Designing a nanobody against the Enterocin A immunity protein

The target is the Enterocin A immunity protein from Streptococcus: MSALKWFSGGKNRKKEAVRILDLLIASHAQGYNQSQHFIKVLHQYQDELQSNGTSVPLIISRINVELASVLKEGKITVTPQESDYLKQLRAVSNIRYGY

The starting nanobody, numbered sequentially rather than by an antibody scheme, is: EVQLLESGGGLVQAGDSLRLSCAASGRTDGLRAMGWFRQAPGKEREFVAAIRLGDGSTYYADSVKGRFTISRDNAKNTVYLQMNSLKPEDTAIYYCAAAEARDLGLFTDPSLIAYWGQGTQVTVSS

The two are predicted to dock like this:
Amino acid sequence: MSALKWFSGGKNRKKEAVRILDLLIASHAQGYNQSQHFIKVLHQYQDELQSNGTSVPLIISRINVELASVLKEGKITVTPQESDYLKQLRAVSNIRYGY
Amino acid sequence: EVQLLESGGGLVQAGDSLRLSCAASGRTDGLRAMGWFRQAPGKEREFVAAIRLGDGSTYYADSVKGRFTISRDNAKNTVYLQMNSLKPEDTAIYYCAAAEARDLGLFTDPSLIAYWGQGTQVTVSS
């Protein structure tokens, strides 16, 4: 594996996480059970990811833990598509770059 | 709730210009992108132009590039569509749209748009 993979792993992970968060936002904002708190939290996570270059894997891990709490405590209903986006976001945190 | 109010439509001749406005009101602090779609009789609603509110980045449908310009006034929660060199093919109901997602590529899919205006008629005669 090349040194380029090590340097770009955070960028790829960040870009994918930001994209998945946008899909979540678009889907949720369209729904009749829209939670403004959930959308605000998703925006905050996007902002945090965009401002950080070197701690991205830790941020994504924390985001996934916090999202579980946000959904439970807010009693937020998600669609099957949104549940799939959440699964994709968790999968981003599992990408290995330990070469 | 977000409400979108379009204005500026009308009847013009080919080659003329027209400027549409869309004012957003209500809970606008979550909006990240705004733009325009249009629907001609018997056709599906199609994307025209979008602007990201945070940085002013724009995206246009190929059919309007070079003729239409989208702009914003964030202080007024308003976006504008300047339509130059109008053609009869531009005749349609123009709908303002707004989204809380940032990606302008997602904005091109009307099924992902959360907020719509009532529409304003633009008619271009030859």
């Amino acid at each position: 594996m090349s040194a380029l993979k090590w340097f770009s792993g955070g960028k790829n992970r960040k870009k994918e996480a930001v994209r998945i968060l946008d899909l979540l936002i678009a889907s949720h904002a369209q729904g009749y059970n829209q939670s403004q708190h959930f959308i605000k939290v998703l925006h905050q996570y996007q902002d945090e990811l965009q401002s950080n270059g070197t701690s991205v894997p830790l941020i994504i891990s924390r985001i996934n833990v916090e999202l579980a709490s946000v959904l439970k405590e807010g009693k937020i209903t998600v669609t099957p598509q949104e549940s799939d986006y959440l699964k994709q976001l968790r999968a981003v945190s599992n990408i290995r770059y330990g070469y | 709730e977000v409400q979108l109010l379009e204005s500026g439509g009308g009847l013009v001749q080919a080659g003329d210009s027209l400027r549409l406005s869309c004012a957003a009101s209500g809970r606008t602090d979550g909006l990240r992108a705004m733009g325009w779609f249009r629907q001609a009789p018997g056709k599906e609603r199609e994307f025209v132009a979008a602007i990201r509110l945070g940085d002013g980045s724009t995206y246009y449908a190929d059919s309007v590039k070079g003729r239409f310009t989208i702009s914003r006034d964030n202080a007024k929660n308003t976006v504008y569509l300047q339509m130059n060199s109008l053609k009869p093919e531009d005749t349609a109901i123009y709908y303002c749209a707004a989204a809380e997602a940032r990606d302008l590529g997602l904005f091109t899919d009307p099924s992902l748009i959360a907020y719509w205006g009532q529409g304003t008629q633009v008619t271009v005669s030859s």

All structures and binding outcomes here are computational predictions, and none has been measured.

Problem: With the starting nanobody as the reference, what does the substitution L112W in its CDR3 loop do?

Solution: Predicted affinity decreases. Leucine rests against target A26, while tryptophan spreads over L23, A26 and S27 and makes a backbone hydrogen bond to Q30. However, binder E100 leaves target I39, and binder R102 loses its hydrogen bond to target Q46 and its salt bridge to D47. The bulky ring probably gains its contacts by unseating the rest of the loop.

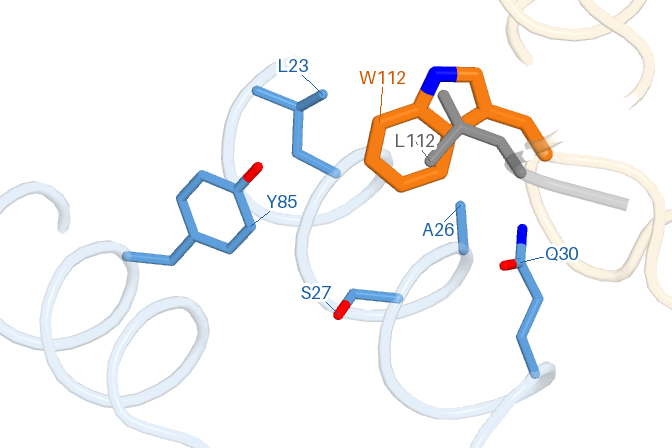
L112W near target L23, A26, S27 and Q30, with the old side chain gray, the new one orange and target residues blue. Each close-up shows one of several predicted models, with close polar atoms joined by dashes; a bond that most other predictions lack is treated as absent in the text.

Problem: How does a variant with R27T+G30K, both in CDR1, compare with the reference?

Solution: It is less likely to bind, by the model. Binder R27 lies against target Q36 and hydrogen bonds to it, whereas threonine makes no lasting contact. The lysine, replacing a glycine that only grazes target H43, supplies its own hydrogen bond to Q36. That may be a poor substitute for arginine's broader contact, but the two effects cannot be separated.

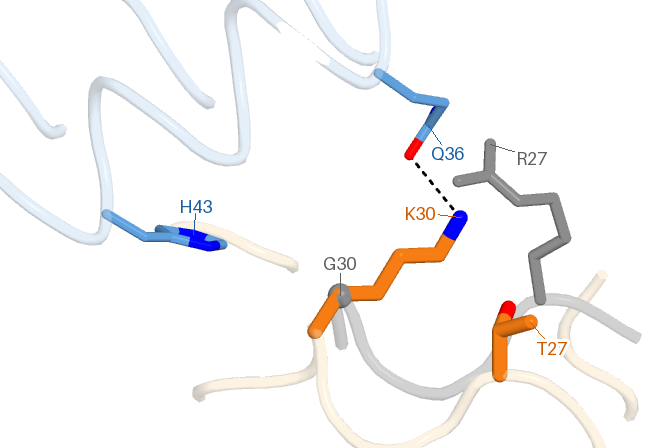
R27T+G30K with target Q36 and H43.

Problem: What follows from R102Q in CDR3?

Solution: The substitution is predicted to be neutral and is not kept. Arginine packs against and hydrogen bonds to target Q46, and forms a salt bridge with D47. Glutamine gives these up, reaches target Q50 with a hydrogen bond and retains the backbone bond to D22. A fairly long polar side chain seems sufficient here, even without a charge.

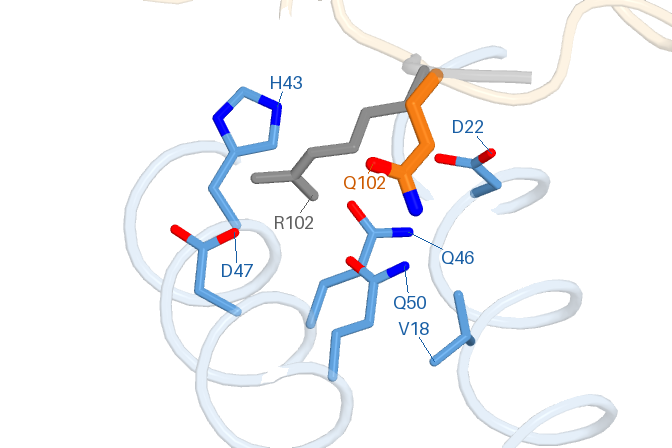
R102Q among target D22, Q46, D47 and Q50.

Problem: How does the nanobody fare with D103M+I113H in CDR3?

Solution: Computed binding goes down sharply, and the model finds no reliable placement on the target. In the reference, binder D103 makes a backbone hydrogen bond to target D22, and binder I113 only brushes target Q30. Removing a negative charge beside D22 might seem attractive, but aspartate may help shape the loop. Either substitution could be responsible.

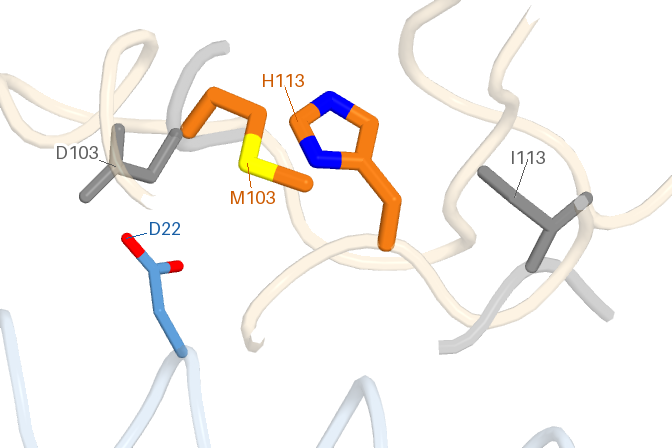
D103M+I113H, with target D22.

Problem: What is the effect of R102G+S111E, also in CDR3?

Solution: The pair is predicted to be highly deleterious, leaving no dependable bound structure. Glycine removes the side chain that reaches target Q46 and D47 and probably loosens the loop. Glutamate adds charge where serine's backbone bonds to target Q30. Their individual costs are unknown.

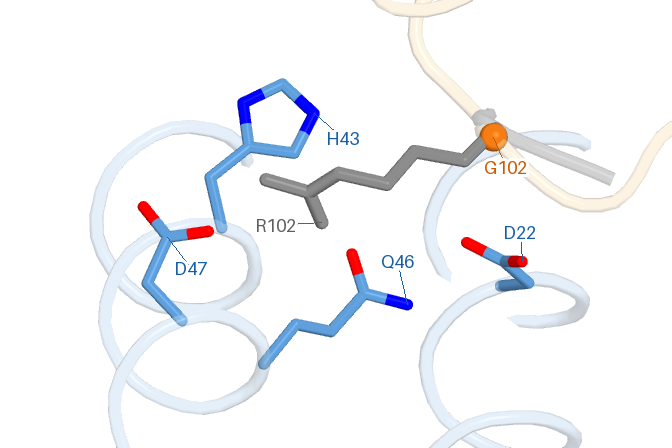
R102G beside target D22, H43, Q46 and D47.

Problem: What happens with R102P alone?

Solution: Predicted affinity falls steeply, and the binding mode becomes uncertain. Proline cannot reproduce arginine's polar contacts with target Q46 and D47. It also restricts the backbone and lacks an amide hydrogen, so it plausibly disrupts the backbone bond to target D22.

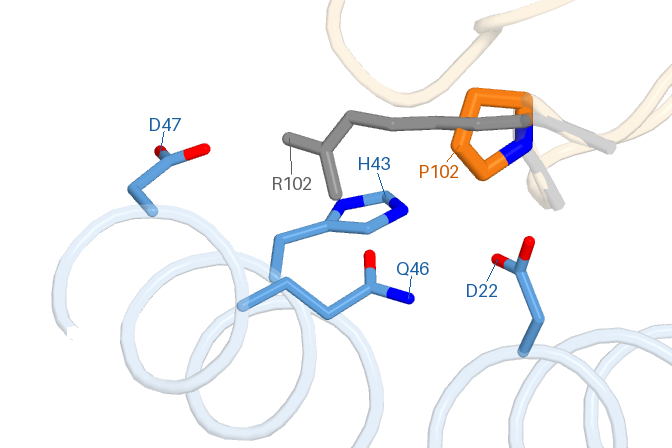
R102P overlaid on the reference pose, near target D22, H43, Q46 and D47.

Problem: How does G30D+R32G in CDR1 affect the nanobody?

Solution: Computed binding stays about level, and the reference stands. Glycine abandons arginine's packing and hydrogen bond with target H43. Aspartate, however, lies against target I39 and K40, hydrogen bonds to Q36 and forms a salt bridge with K40. Binder R102 shifts its packing from target Q46 to H43, and binder D103 pairs with target R19. Gains and losses may simply cancel.

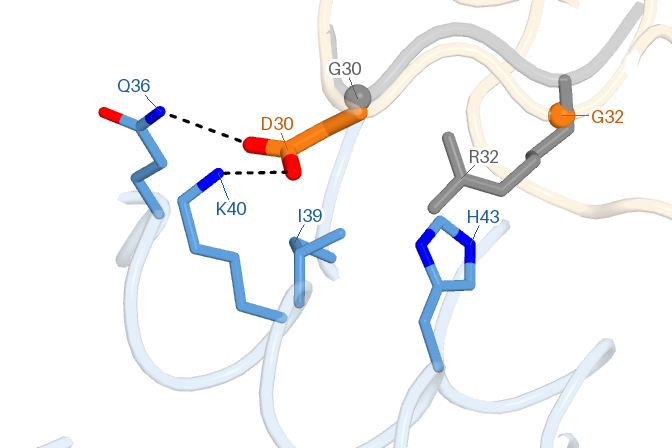
G30D+R32G with target Q36, I39, K40 and H43.

Problem: What does L106V do in CDR3?

Solution: This variant is much less likely to bind, by the model, which cannot place it with confidence. Leucine sits against target D22 and L23. Valine is also hydrophobic, but it is shorter and branches next to the backbone, so it probably cannot fill the same space.

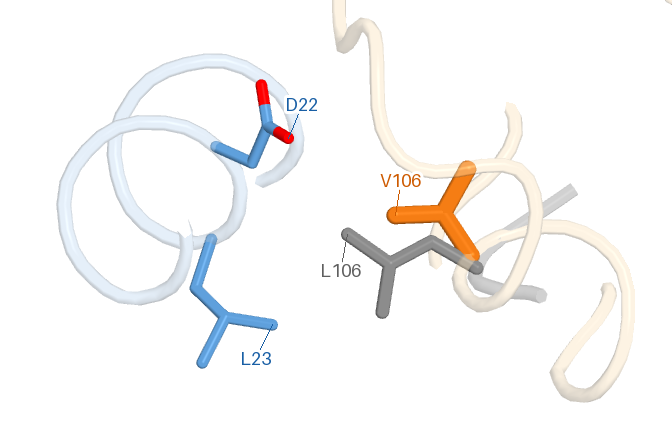
L106V beside target D22 and L23.

Problem: What comes of G30T+R32Y in CDR1?

Solution: Predicted affinity decreases greatly. Threonine gains packing against target I39 and K40. Tyrosine still touches target H43 but lacks arginine's hydrogen bond, and binder A101 loses contact with target A26. These modest changes do not readily explain so large a drop.

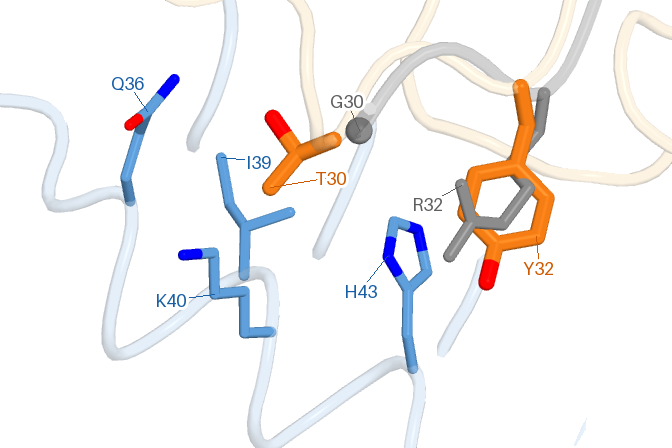
G30T+R32Y near target Q36, I39, K40 and H43.

Problem: How does L106S in CDR3 compare with the reference?

Solution: It is predicted to be very harmful, and no convincing complex emerges. Small, polar serine offers little to replace leucine's packing against target D22 and L23. Together with the valine result, this suggests that the position needs both reach and hydrophobic surface.

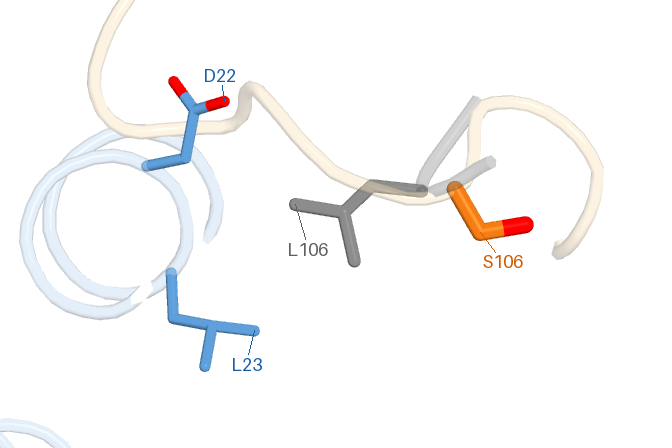
L106S overlaid on the reference pose, beside target D22 and L23.

Problem: What is the result of Y115F at the end of CDR3?

Solution: The substitution is predicted to be harmless but brings no gain, so it is left out. Tyrosine only skims target Q34 and Q36, and phenylalanine makes no persistent contact. The hydroxyl appears to contribute little at this edge of the interface.

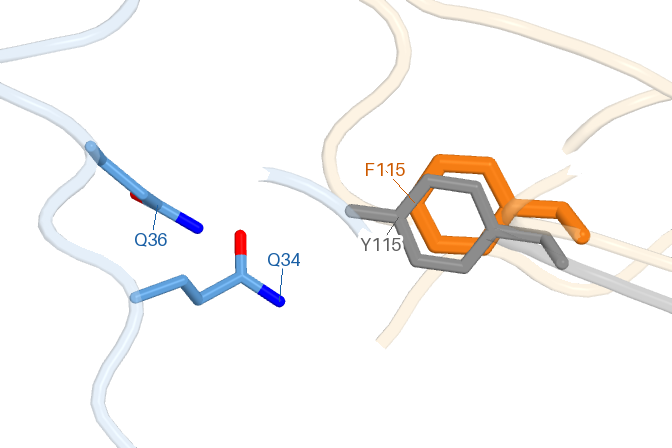
Y115F near target Q34 and Q36.

Problem: What does R32Y in CDR1 do by itself?

Solution: Computed binding goes down a long way, with no trustworthy pose. Tyrosine alone is therefore enough to cause a drop like that of G30T+R32Y. Losing arginine's hydrogen bond to target H43 is unlikely to be the whole reason, since the variant with glycine here holds up. More probably, the rigid ring fits poorly.

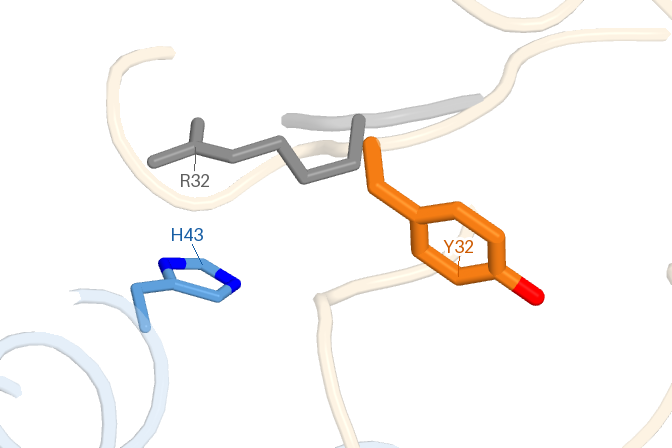
R32Y overlaid on the reference pose, next to target H43.

Problem: How does the nanobody respond to A101I in CDR3?

Solution: Predicted affinity increases, and this variant becomes the reference. Alanine touches target D22 and A26, and isoleucine keeps both while extending to I25. Nearby, binder E100 gains packing against target H43, binder R102 against target V18, and binder L106 trades target D22 for R19, although binder A114 leaves target A29. The larger hydrophobic side chain probably fills spare room along the helix.

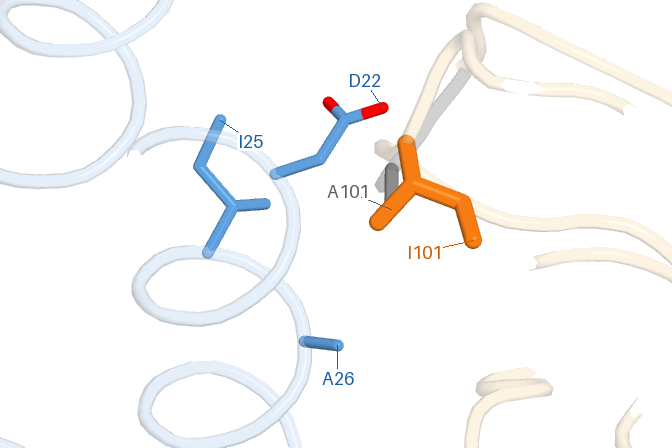
A101I against target D22, I25 and A26.

Problem: With A101I in place, what does R102N do?

Solution: It is predicted to be strongly deleterious. In this reference, arginine packs against target V18 and Q46, hydrogen bonds to Q46 and Q50, and pairs with D47. Asparagine retains only the hydrogen bond to Q46 and the backbone bond to D22, while binder L106 loses target R19. Since the longer glutamine is tolerated in the starting design, insufficient reach is a likelier cause than lost charge.

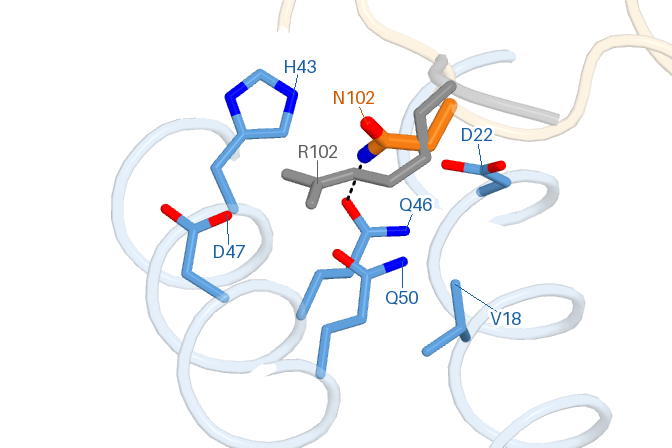
R102N among target V18, D22, Q46, D47 and Q50.

Problem: What difference does R32Q in CDR1 make?

Solution: Predicted affinity is essentially unchanged, and the reference keeps arginine. Glutamine stays against target H43 without the hydrogen bond. Binder R102 moves its packing from target V18 to H43, which binder E100 no longer packs against. Position 32 apparently needs neither the charge nor that bond, and accepts a flexible side chain more readily than tyrosine.

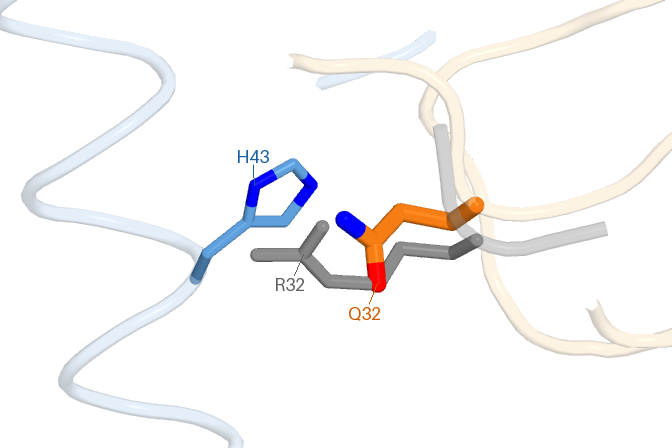
R32Q beside target H43.

Problem: How does R102T in CDR3 fare?

Solution: The model rates this variant less likely to bind. Threonine preserves the backbone bond to target D22 but none of arginine's contacts with V18, Q46, D47 or Q50. Binder I101 also slips off target I25. Binder R32 trades its hydrogen bond with target H43 for a salt bridge to D47, which might explain why short threonine costs less than asparagine.

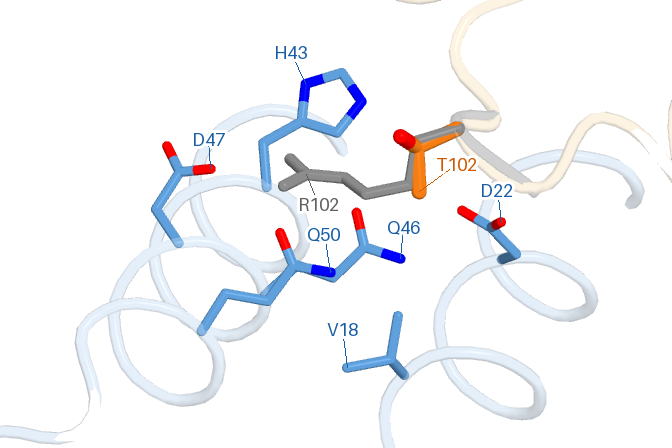
R102T with target V18, D22, Q46, D47 and Q50.

Problem: What happens when G30L in CDR1 is combined with E100Y in CDR3?

Solution: Computed binding goes up, and G30L+E100Y joins A101I in the reference. Where glycine offers almost nothing, leucine lies across target Q36, I39 and K40. Tyrosine keeps glutamate's contact with target I39 and backbone bond to H43, and exchanges packing against H43 for A29. Binder R32 switches its polar contact from target H43 to D47, while binder I101 loses target I25 and binder R102 loses its hydrogen bond to target Q46. Better nonpolar coverage around I39 is a plausible explanation, though neither substitution can be credited alone.

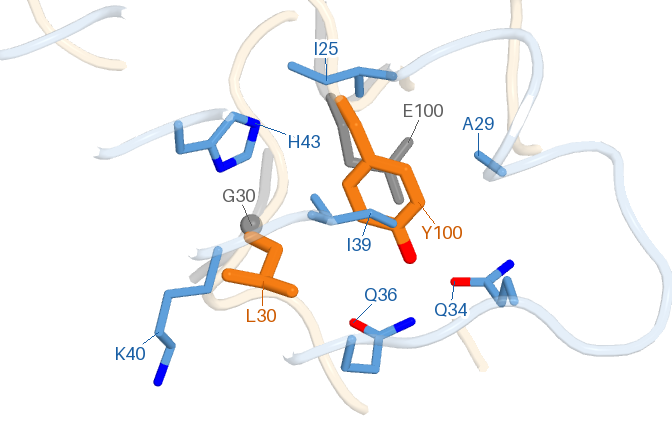
G30L+E100Y near target A29, Q36, I39, K40 and H43.

Problem: What does Y100R+L112I in CDR3 do to this reference?

Solution: The pair is predicted to be harmful and is dropped. Arginine holds on to target I39 and H43 but loses tyrosine's contact with A29. Isoleucine touches target A26, where leucine now covers both L23 and A26. New polar contacts appear, including a salt bridge from binder D29 to target K40, while binder R32 loses target D47. The lost packing may outweigh these gains, with each substitution's share unknown.

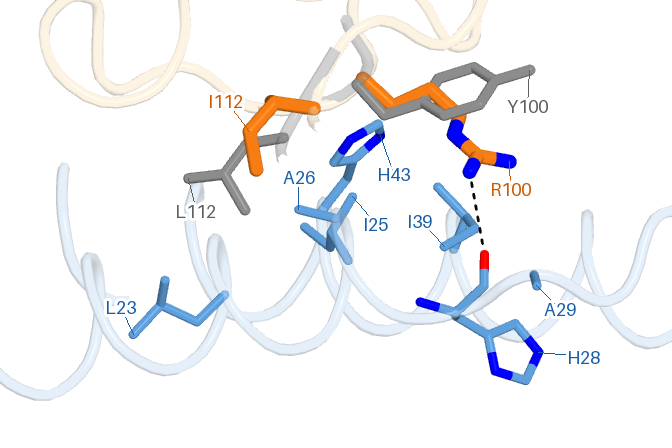
Y100R+L112I among target L23, A26, A29, I39 and H43.

The best design overall carries G30L+E100Y+A101I. It has a confidently modelled interface and far higher predicted affinity than the starting nanobody.

Its sequence is: EVQLLESGGGLVQAGDSLRLSCAASGRTDLLRAMGWFRQAPGKEREFVAAIRLGDGSTYYADSVKGRFTISRDNAKNTVYLQMNSLKPEDTAIYYCAAAYIRDLGLFTDPSLIAYWGQGTQVTVSS

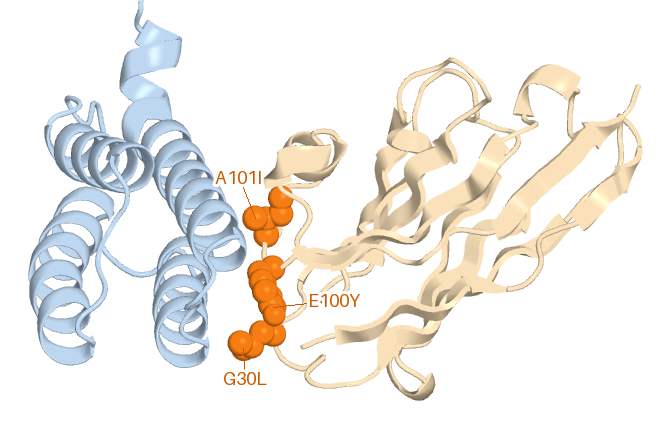
The final complex, with the target pale blue, the nanobody pale orange and the side chains that differ from the start as orange spheres.

For this target, the predictions favor well-fitted hydrophobic side chains along its helices. On the stretch from target R19 to A26, they favor isoleucine at binder position 101 and leucine at 106 and 112. Around target A29, Q36, I39 and K40, they favor binder L30 and Y100 together, with binder R27 retained against target Q36.

Binder position 102 appears to need a long polar side chain, arginine or possibly glutamine, that reaches toward target Q50 while its backbone bonds to target D22. Backbone bonds from binder 103 to target D22 and from binder 100 to target H43 also persist in the final design. Binder position 32 accepts arginine or glutamine beside target H43, and 115 tolerates phenylalanine.

The predictions argue against tyrosine at binder position 32, proline or short side chains at 102, valine or serine at 106, and tryptophan at 112. They also disfavor R27T+G30K, D103M+I113H, R102G+S111E and Y100R+L112I as pairs. In these models, an added salt bridge or hydrogen bond does not by itself signal a better design, and close packing that keeps CDR3 seated appears to matter more.